# Tuning a nanobody against a helical patch of an AraC-like protein

The surface this nanobody covers is a pair of helical segments and the loop between them, on an AraC-like DNA-binding protein from Erythrobacteraceae. It mixes greasy methionine, isoleucine and alanine side chains with polar and charged ones. All structures and outcomes here come from a prediction model, so real binding may differ.

Target: MPQNEIAPVHQTGSYRAWDIAGPDRIADLAWYCRVEHGRPEAHRLLPFCEPSLVIRRRFDRKGRTQDCRLLISPAMPDGGEYAPEPGEEQIAVRLAPELMEATLGLRAAEYSETDRDLPCRLQLAFNSAVSEAAKGEACNAMRALLRGVESAAASPDADRVTHATRMMRQSSGRIPVRNLAEASGVSSRHLRREFAARFGHSPRAMTRRLRLASAMLEAEQQDRPEWARVAVGHGFSDQAHMIRECRTIMGESPRELFRLRRPLAVSFNT

Starting nanobody: EVQLVESGGGVVQPGGSLRLSCVASRISFRLIFVAWYRQTPGNQRDWLATIFDGDITDYADSVKGRFTVSRDNAKNTVYLQMNSLRPEDTALYYCRDLLGSYWGQGTLVTVSS

Predicted structure:
Amino acid sequence: MPQNEIAPVHQTGSYRAWDIAGPDRIADLAWYCRVEHGRPEAHRLLPFCEPSLVIRRRFDRKGRTQDCRLLISPAMPDGGEYAPEPGEEQIAVRLAPELMEATLGLRAAEYSETDRDLPCRLQLAFNSAVSEAAKGEACNAMRALLRGVESAAASPDADRVTHATRMMRQSSGRIPVRNLAEASGVSSRHLRREFAARFGHSPRAMTRRLRLASAMLEAEQQDRPEWARVAVGHGFSDQAHMIRECRTIMGESPRELFRLRRPLAVSFNT
Amino acid sequence: EVQLVESGGGVVQPGGSLRLSCVASRISFRLIFVAWYRQTPGNQRDWLATIFDGDITDYADSVKGRFTVSRDNAKNTVYLQMNSLRPEDTALYYCRDLLGSYWGQGTLVTVSS
């Protein structure tokens, strides 16, 4: 976030998110939020099927750290409200679920319900990130978090399901599920079974959410989005198709979401 | 109906290099997500590399570091640059469009001393 000087892909209030996706990277999105005492905030998130690795710091009214923990937070496949408690700071990365097992020994499907502490065997690997966060050094903590995640980026086994998942993610859901299965040399039935077991979501559910989220993020880079062009560019047949998908998944139209997600934010701590 | 066309195959000595090209038979069909495969007689096609939009790439372990996939959007062409070729790289090489699931007819690469 701060050291890289890249522009956030989304910002509202104190919430900032950065696209950090890349080949073989285990993390696709980084985010930061600090909610001051007496100043509650709520943010509308786009849908995602990935768990997150979250450093949660709680601080008192004098800014002193009272608690600092490393958690695994579940996906929000229908999007929704993100509202850390007042006096809470979060420094986080969204994990690529297909690499999570290979690098961290964590199966994403097992972290679908509620925030959980990171297993003790892994906490030592992220001690410096938690330590920097506890000192209030958010920039250093994010850097250490990303460094720890990147050091585990080597994949020991890229099986056919992992290959299909990487293609799905790298195409932002634009490759049809049938074509992903065929390209990876597996049946659609096998792919569905493995996705449920490993990720807790069907391939179709994941593809639809990736497609919608990427379309909305592109639209948000425009002052007046060309909705029909955005829809077609992201694999929807037309604007009406994207509207129906957005209402089905998130309960709102793309235009309503655009309005709700428009920033009143200033540049974060430059 | 869309067909892909590979070219650039030939005979090369071990340690040599070749550059394969992949184009679509219809000018209007844009190559966005393209994968390369190879096939030896009596075997199934093996995945080698994929290129996505934004020139993001992915490689099979067997070719990582030796093969590079790239694209020229102005020419609507995808390339496979093959370096440090070995006799076991001898195969029929195919490109495949992942959006429509279209294949090419293949181009033969022979690596022999």
């Amino acid at each position: 976030m701060p050291q890289n000087e890249i522009a956030p892909v989304h910002q509202t209030g104190s919430y900032r998110a950065w696209d950090i996706a890349g080949p073989d990277r285990i993390a696709d999105l980084a985010w930061y939020c600090r909610v001051e005492h007496g100043r509650p905030e709520a943010h509308r998130l786009l849908p995602f099927c990935e768990p997150s690795l979250v450093i949660r710091r709680r601080f008192d009214r004098k800014g002193r750290t009272q608690d600092c923990r490393l958690l695994i937070s579940p996906a929000m496949p229908d999007g929704g409200e993100y509202a850390p408690e007042p006096g809470e700071e979060q420094i986080a990365v969204r994990l690529a679920p297909e690499l999570m097992e290979a690098t961290l020994g964590l199966r994403a499907a097992e972290y679908s319900e509620t925030d959980r502490d990171l297993p003790c065997r892994l906490q030592l690997a992220f001690n410096s990130a938690v330590s920097e966060a506890a000192k209030g050094e958010a920039c250093n903590a994010m850097r250490a978090l990303l460094r720890g995640v990147e050091s585990a980026a080597a994949s020991p086994d890229a099986d056919r399901v992992t290959h299909a998942t990487r293609m799905m993610r790298q195409s932002s859901g634009r490759i049809p599920v049938r074509n992903l299965a065929e390209a990876s040399g597996v049946s659609s039935r096998h792919l569905r079974r493995e996705f449920a077991a490993r990720f807790g979501h069907s391939p179709r559910a994941m593809t639809r959410r990736l497609r919608l989220a990427s379309a909305m993020l592109e639209a948000e880079q425009q002052d007046r989005p060309e909705w029909a062009r955005v829809a077609v560019g992201h694999g929807f047949s037309d604007q009406a198709h994207m509207i129906r998908e957005c209402r089905t998944i998130m309960g709102e139209s793309p235009r309503e979401l655009f309005r709700l997600r428009r920033p009143l934010a200033v540049s974060f701590n430059t | 109906e869309v067909q892909l066309v590979e070219s650039g195959g030939g005979v090369v000595q071990p340690g040599g290099s070749l550059r394969l090209s992949c184009v679509a038979s219809r000018i209007s069909f844009r190559l966005i997500f393209v994968a390369w495969y190879r096939q030896t007689p009596g075997n199934q096609r093996d995945w080698l590399a994929t290129i996505f939009d934004g020139d993001i790439t992915d490689y099979a372990d067997s070719v990582k570091g030796r093969f590079t996939v790239s694209r020229d959007n102005a020419k609507n062409t995808v390339y496979l640059q093959m370096n440090s070729l070995r006799p076991e790289d001898t195969a029929l090489y195919y490109c495949r469009d992942l959006l429509g699931s279209y294949w090419g007819q293949g181009t033969l690469v022979t690596v022999s001393s």

Numbering runs sequentially along each chain, without an antibody scheme. Initially, the binder's F33, F52 and L98 lie against the target stretch from M167 to I175, while its D53, D58 and R96 form salt bridges with target R174, R166 and E182, respectively. Each step changes the nanobody and is compared with the baseline, the best design so far.

## 1. G100Y

G100Y, in CDR3, is predicted to boost binding and becomes the baseline. The glycine only grazes target N179, and the tyrosine finds no lasting partner. Instead the pose shifts: binder F33 leaves target R174 for M167 and Q170, and binder Y37 moves its hydrogen bond from the backbone of target A183 to that of E182. The benefit is probably indirect, perhaps because replacing glycine restricts the loop.

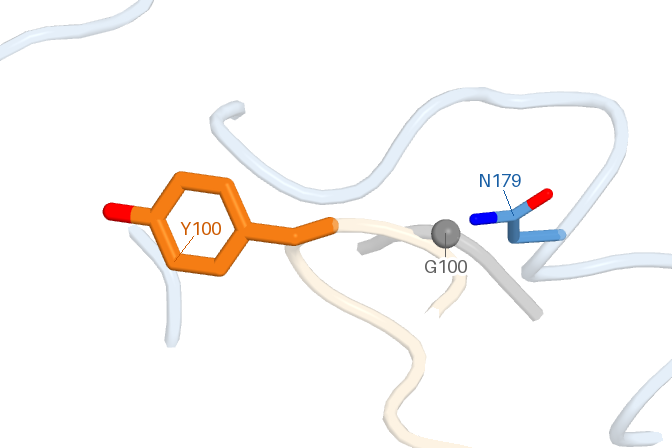
G100Y near target N179, with the old side chain in gray, the new one in orange and target residues in blue. Each close-up shows one of several predicted models, with close polar atoms joined by dashes; the discussion ignores those that don't recur across predictions.

## 2. F52Y

With F52Y in CDR2, predicted affinity falls sharply, and the baseline stays. The phenylalanine rests against target H163, R166, M167 and Q170, whereas the variant cannot be placed reliably. An added hydroxyl needs room and a polar partner, which this version of the interface may not offer.

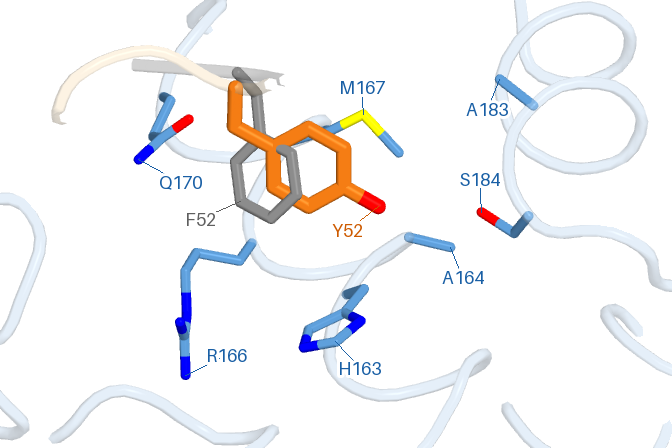
F52Y laid onto the earlier design's pose, with target H163, R166, M167 and Q170.

## 3. D58F

Predicted binding is stronger with D58F, also in CDR2, so it joins G100Y in the baseline. The aspartate touches and hydrogen-bonds to target H163. The phenylalanine gives up that bond but spreads across H163, M167, A183 and S184. Burying more of this partly nonpolar patch probably outweighs the lost bond.

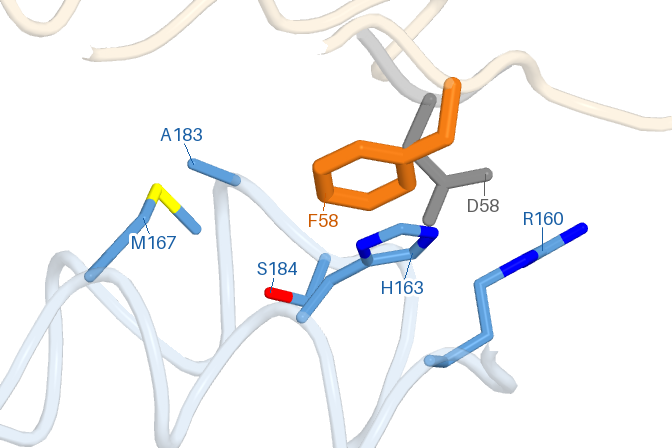
D58F beside target H163, M167, A183 and S184.

## 4. F33Y

F33Y, in CDR1, is predicted to diminish binding greatly and is dropped. The phenylalanine nestles among target M167, Q170, S171 and I175, but the tyrosine retains only S171 and I175. Binder F52 also loses target H163. The site seems to suit a plain ring, with the hydroxyl perhaps pushing it out of position.

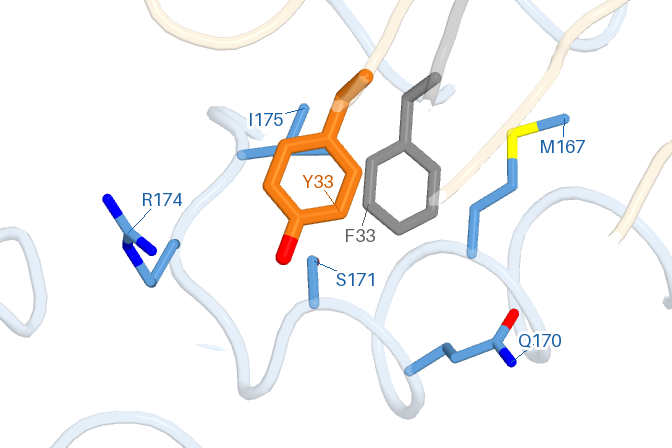
F33Y among target M167, Q170, S171 and I175.

## 5. F33Y + G54S + I56L

Predicted affinity falls for F33Y + G54S + I56L, leaving the baseline in place. Y33 again loses target M167 and Q170. In CDR2, S54 lacks the glycine's faint contact with target P23, while L56 settles against P23 and Q170, where the isoleucine made only glancing contacts nearby. The drop is smaller than with F33Y alone, so the CDR2 pair may compensate partly.

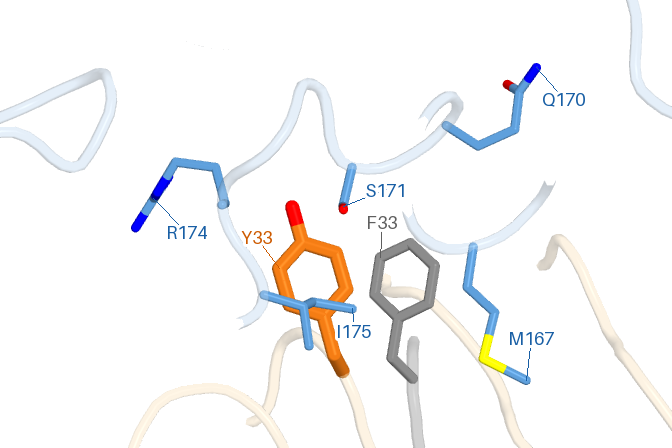
F33Y, from the combined variant, near target M167, Q170, S171 and I175.

## 6. F58N

F58N weakens predicted binding and is not kept. The asparagine stays against target H163 and hydrogen-bonds to the backbone of S184, but gives up the ring's contacts with M167 and A183. As in step 3, broad coverage appears to be worth more here than a hydrogen bond.

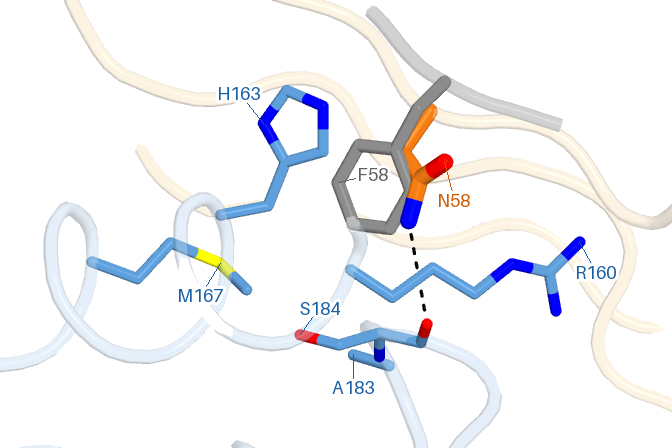
F58N with target H163, M167, A183 and S184.

## 7. F52L + D53K + F58D

The CDR2 combination F52L + D53K + F58D is predicted to diminish binding, so the baseline holds. L52 keeps target R166 and M167 but loses H163 and Q170. K53 preserves its backbone hydrogen bond to target Q170 and adds further contact there. D58 forms a salt bridge with target R160 while releasing M167, A183 and S184. Removing both rings may cost too much buried surface, though no substitution is isolated.

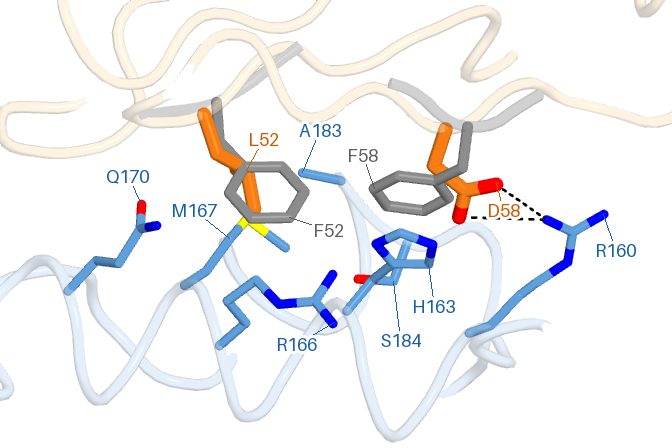
F52L and F58D near target R160, H163, R166, M167 and Q170.

## 8. F52L + D53E + Y100F

For F52L + D53E + Y100F, predicted binding is weaker, and none is retained. The smaller L52 loses target H163 and R166. E53 trades a backbone hydrogen bond with target Q170 for a salt bridge with R174, and F100 makes no steady contact where the tyrosine brushed R174. Binder F33 also slides from target M167 and Q170 toward R174. The new charge pair apparently does not offset the other changes.

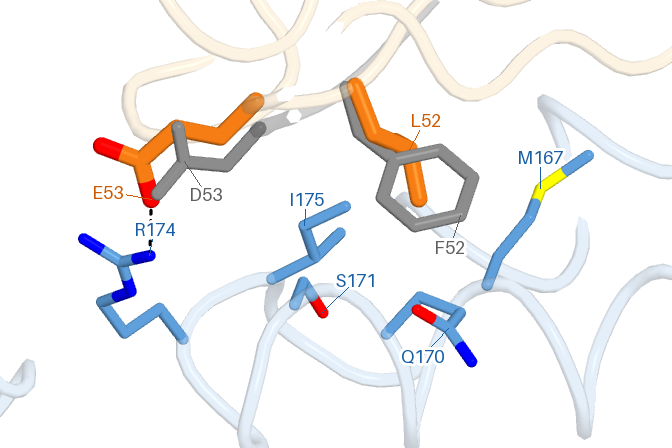
F52L and D53E, with the old binder laid onto the new pose, near target M167, Q170 and R174.

## 9. D53L

D53L leaves predicted affinity about level, and the baseline keeps its aspartate. The leucine maintains the backbone hydrogen bond to target Q170 and leans against Q170 and P23. A backbone bond does not require a particular side chain, which may explain the tolerance.

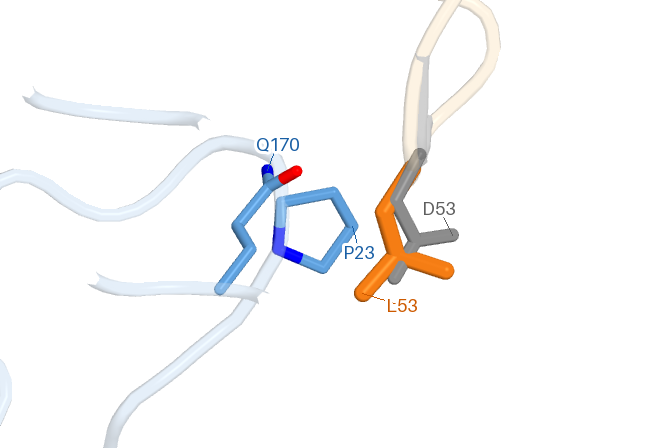
D53L beside target P23 and Q170.

## 10. F33L + I56V + L99Q

Predicted affinity falls steeply with F33L + I56V + L99Q, which is discarded. No dependable binding arrangement emerges, so only the old contacts offer clues. Leucine may underfill the space F33 occupies between target M167 and I175, and glutamine puts a polar group where CDR3's L99 meets target R174 and I175. I56 has only marginal contacts to lose.

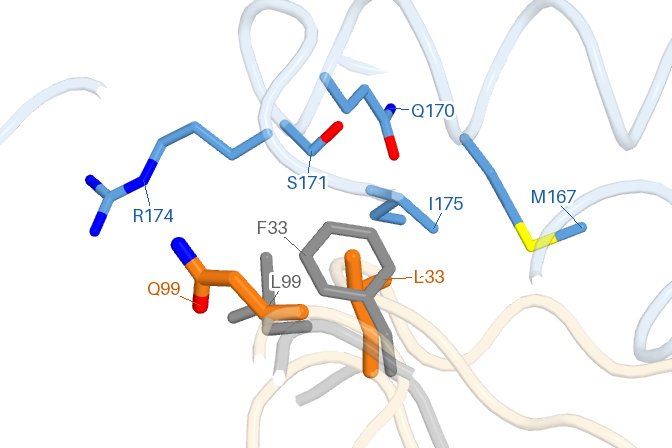
F33L and L99Q with target M167, Q170, S171, R174 and I175.

## 11. F29Y + F52L + F58D

Predicted binding is essentially unchanged by F29Y + F52L + F58D, and the baseline stands. Position 29, in CDR1, has no stable target contact either way. L52 lies against target M167, Q170 and S171, while D58 pairs with R160 and touches H163 and M167. Both rings can therefore be replaced in some settings. The contacts do not clearly explain why this fares better than step 7.

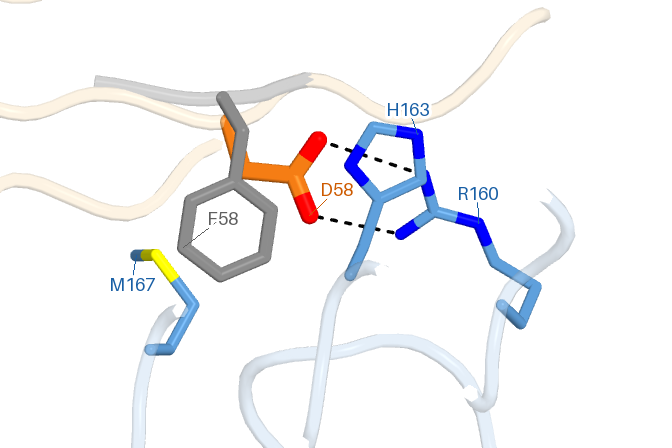
F58D, with the old binder laid onto the new pose, near target R160, H163 and M167.

## 12. F33L + I56V + L99I

F33L + I56V + L99I makes predicted binding much weaker and is set aside. As in step 10, the model cannot settle on a placement. Keeping position 99 hydrophobic beside target I175 is no rescue, which casts suspicion on the shared F33L and I56V. F33L seems likelier given the ring's extensive contacts, but L99I could also contribute.

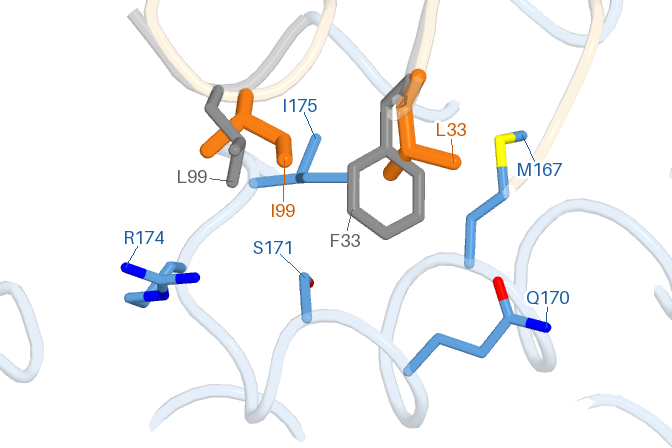
F33L and L99I laid onto the earlier design's pose, with target M167, Q170, S171, R174 and I175.

## 13. S28T + F29S + F52Y

Predicted affinity rises with S28T + F29S + F52Y, and all three enter the baseline. The CDR1 positions 28 and 29 make no steady target contact before or after. Y52 keeps the phenylalanine's contacts and adds a hydrogen bond to target H163. Elsewhere, binder A35 meets target A183 and the backbone of Y100 bonds to target N179, while binder Y37, D53 and S101 lose hydrogen bonds.

The contrast with step 2 suggests that context matters. There, binder D58 already hydrogen-bonds to H163, so F58 may free that partner for the tyrosine. The CDR1 changes could equally matter, and the credit cannot be divided.

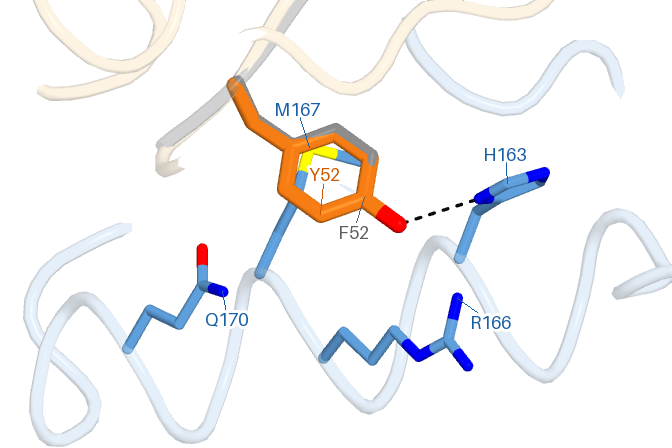
F52Y with target H163, R166, M167 and Q170.

## 14. F58T + L99F + Y100M

F58T + L99F + Y100M is predicted to diminish binding and is not adopted. T58 retains target H163 but loses M167 and S184, and binder W47 loses target R160. F99 adds target S171 to the leucine's contacts, and M100 preserves the backbone bond to N179. Reduced coverage at position 58 is a plausible cause, though it is not isolated.

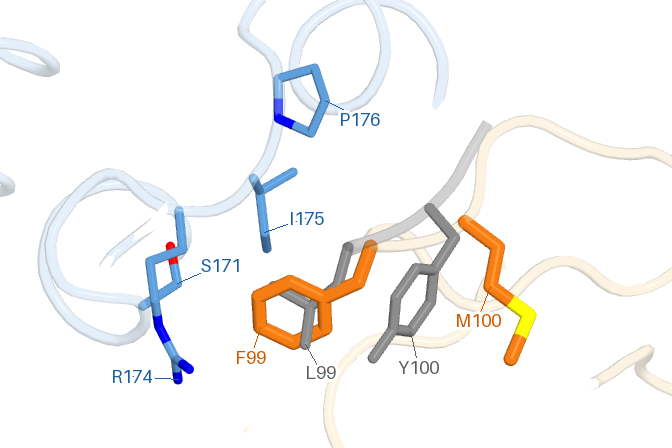
L99F and Y100M near target S171, R174, I175 and P176.

## The resulting design

The best design comes from step 13 and carries S28T + F29S + F52Y + D58F + G100Y. Its predicted binding is far stronger than the starting nanobody's, and its interface is modelled with confidence.

Final nanobody: EVQLVESGGGVVQPGGSLRLSCVASRITSRLIFVAWYRQTPGNQRDWLATIYDGDITFYADSVKGRFTVSRDNAKNTVYLQMNSLRPEDTALYYCRDLLYSYWGQGTLVTVSS

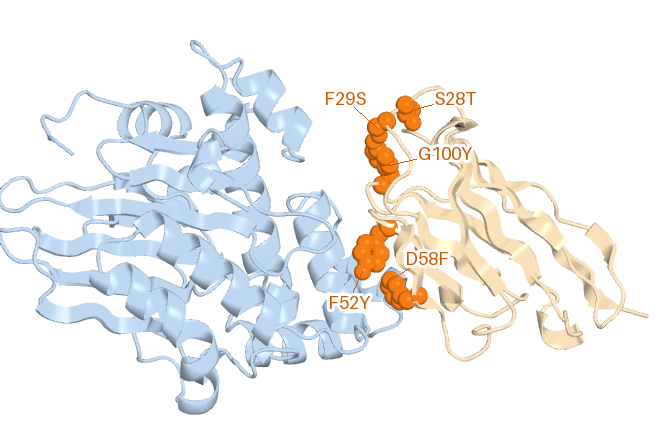
The whole final complex, with the target in pale blue, the binder in pale orange and side chains that differ from the start as orange spheres.

## What this target wants from a binder

The predictions favor aromatic side chains gathered around target M167. Binder position 33 does best as phenylalanine, reaching across to target I175. Position 58 favors phenylalanine over target H163 and M167, although aspartate paired with R160 is tolerated in one combination. Position 52 suits a ring, with tyrosine favored only alongside F58, T28 and S29.

Around this core, binder L98 and L99 cover target I175, CDR3 backbone groups bond to N179, and binder W47 and T50 bond to the backbone of A183. Binder D61 and R96 supply complementary charges for target R160 and E182. Of these, only L99 is varied, and never alone. Tyrosine is preferred to glycine at binder position 100, probably indirectly, and position 53 accepts aspartate or leucine.

The predictions argue against tyrosine or leucine at binder position 33, and generally against trading broad ring contacts for an isolated hydrogen bond or salt bridge.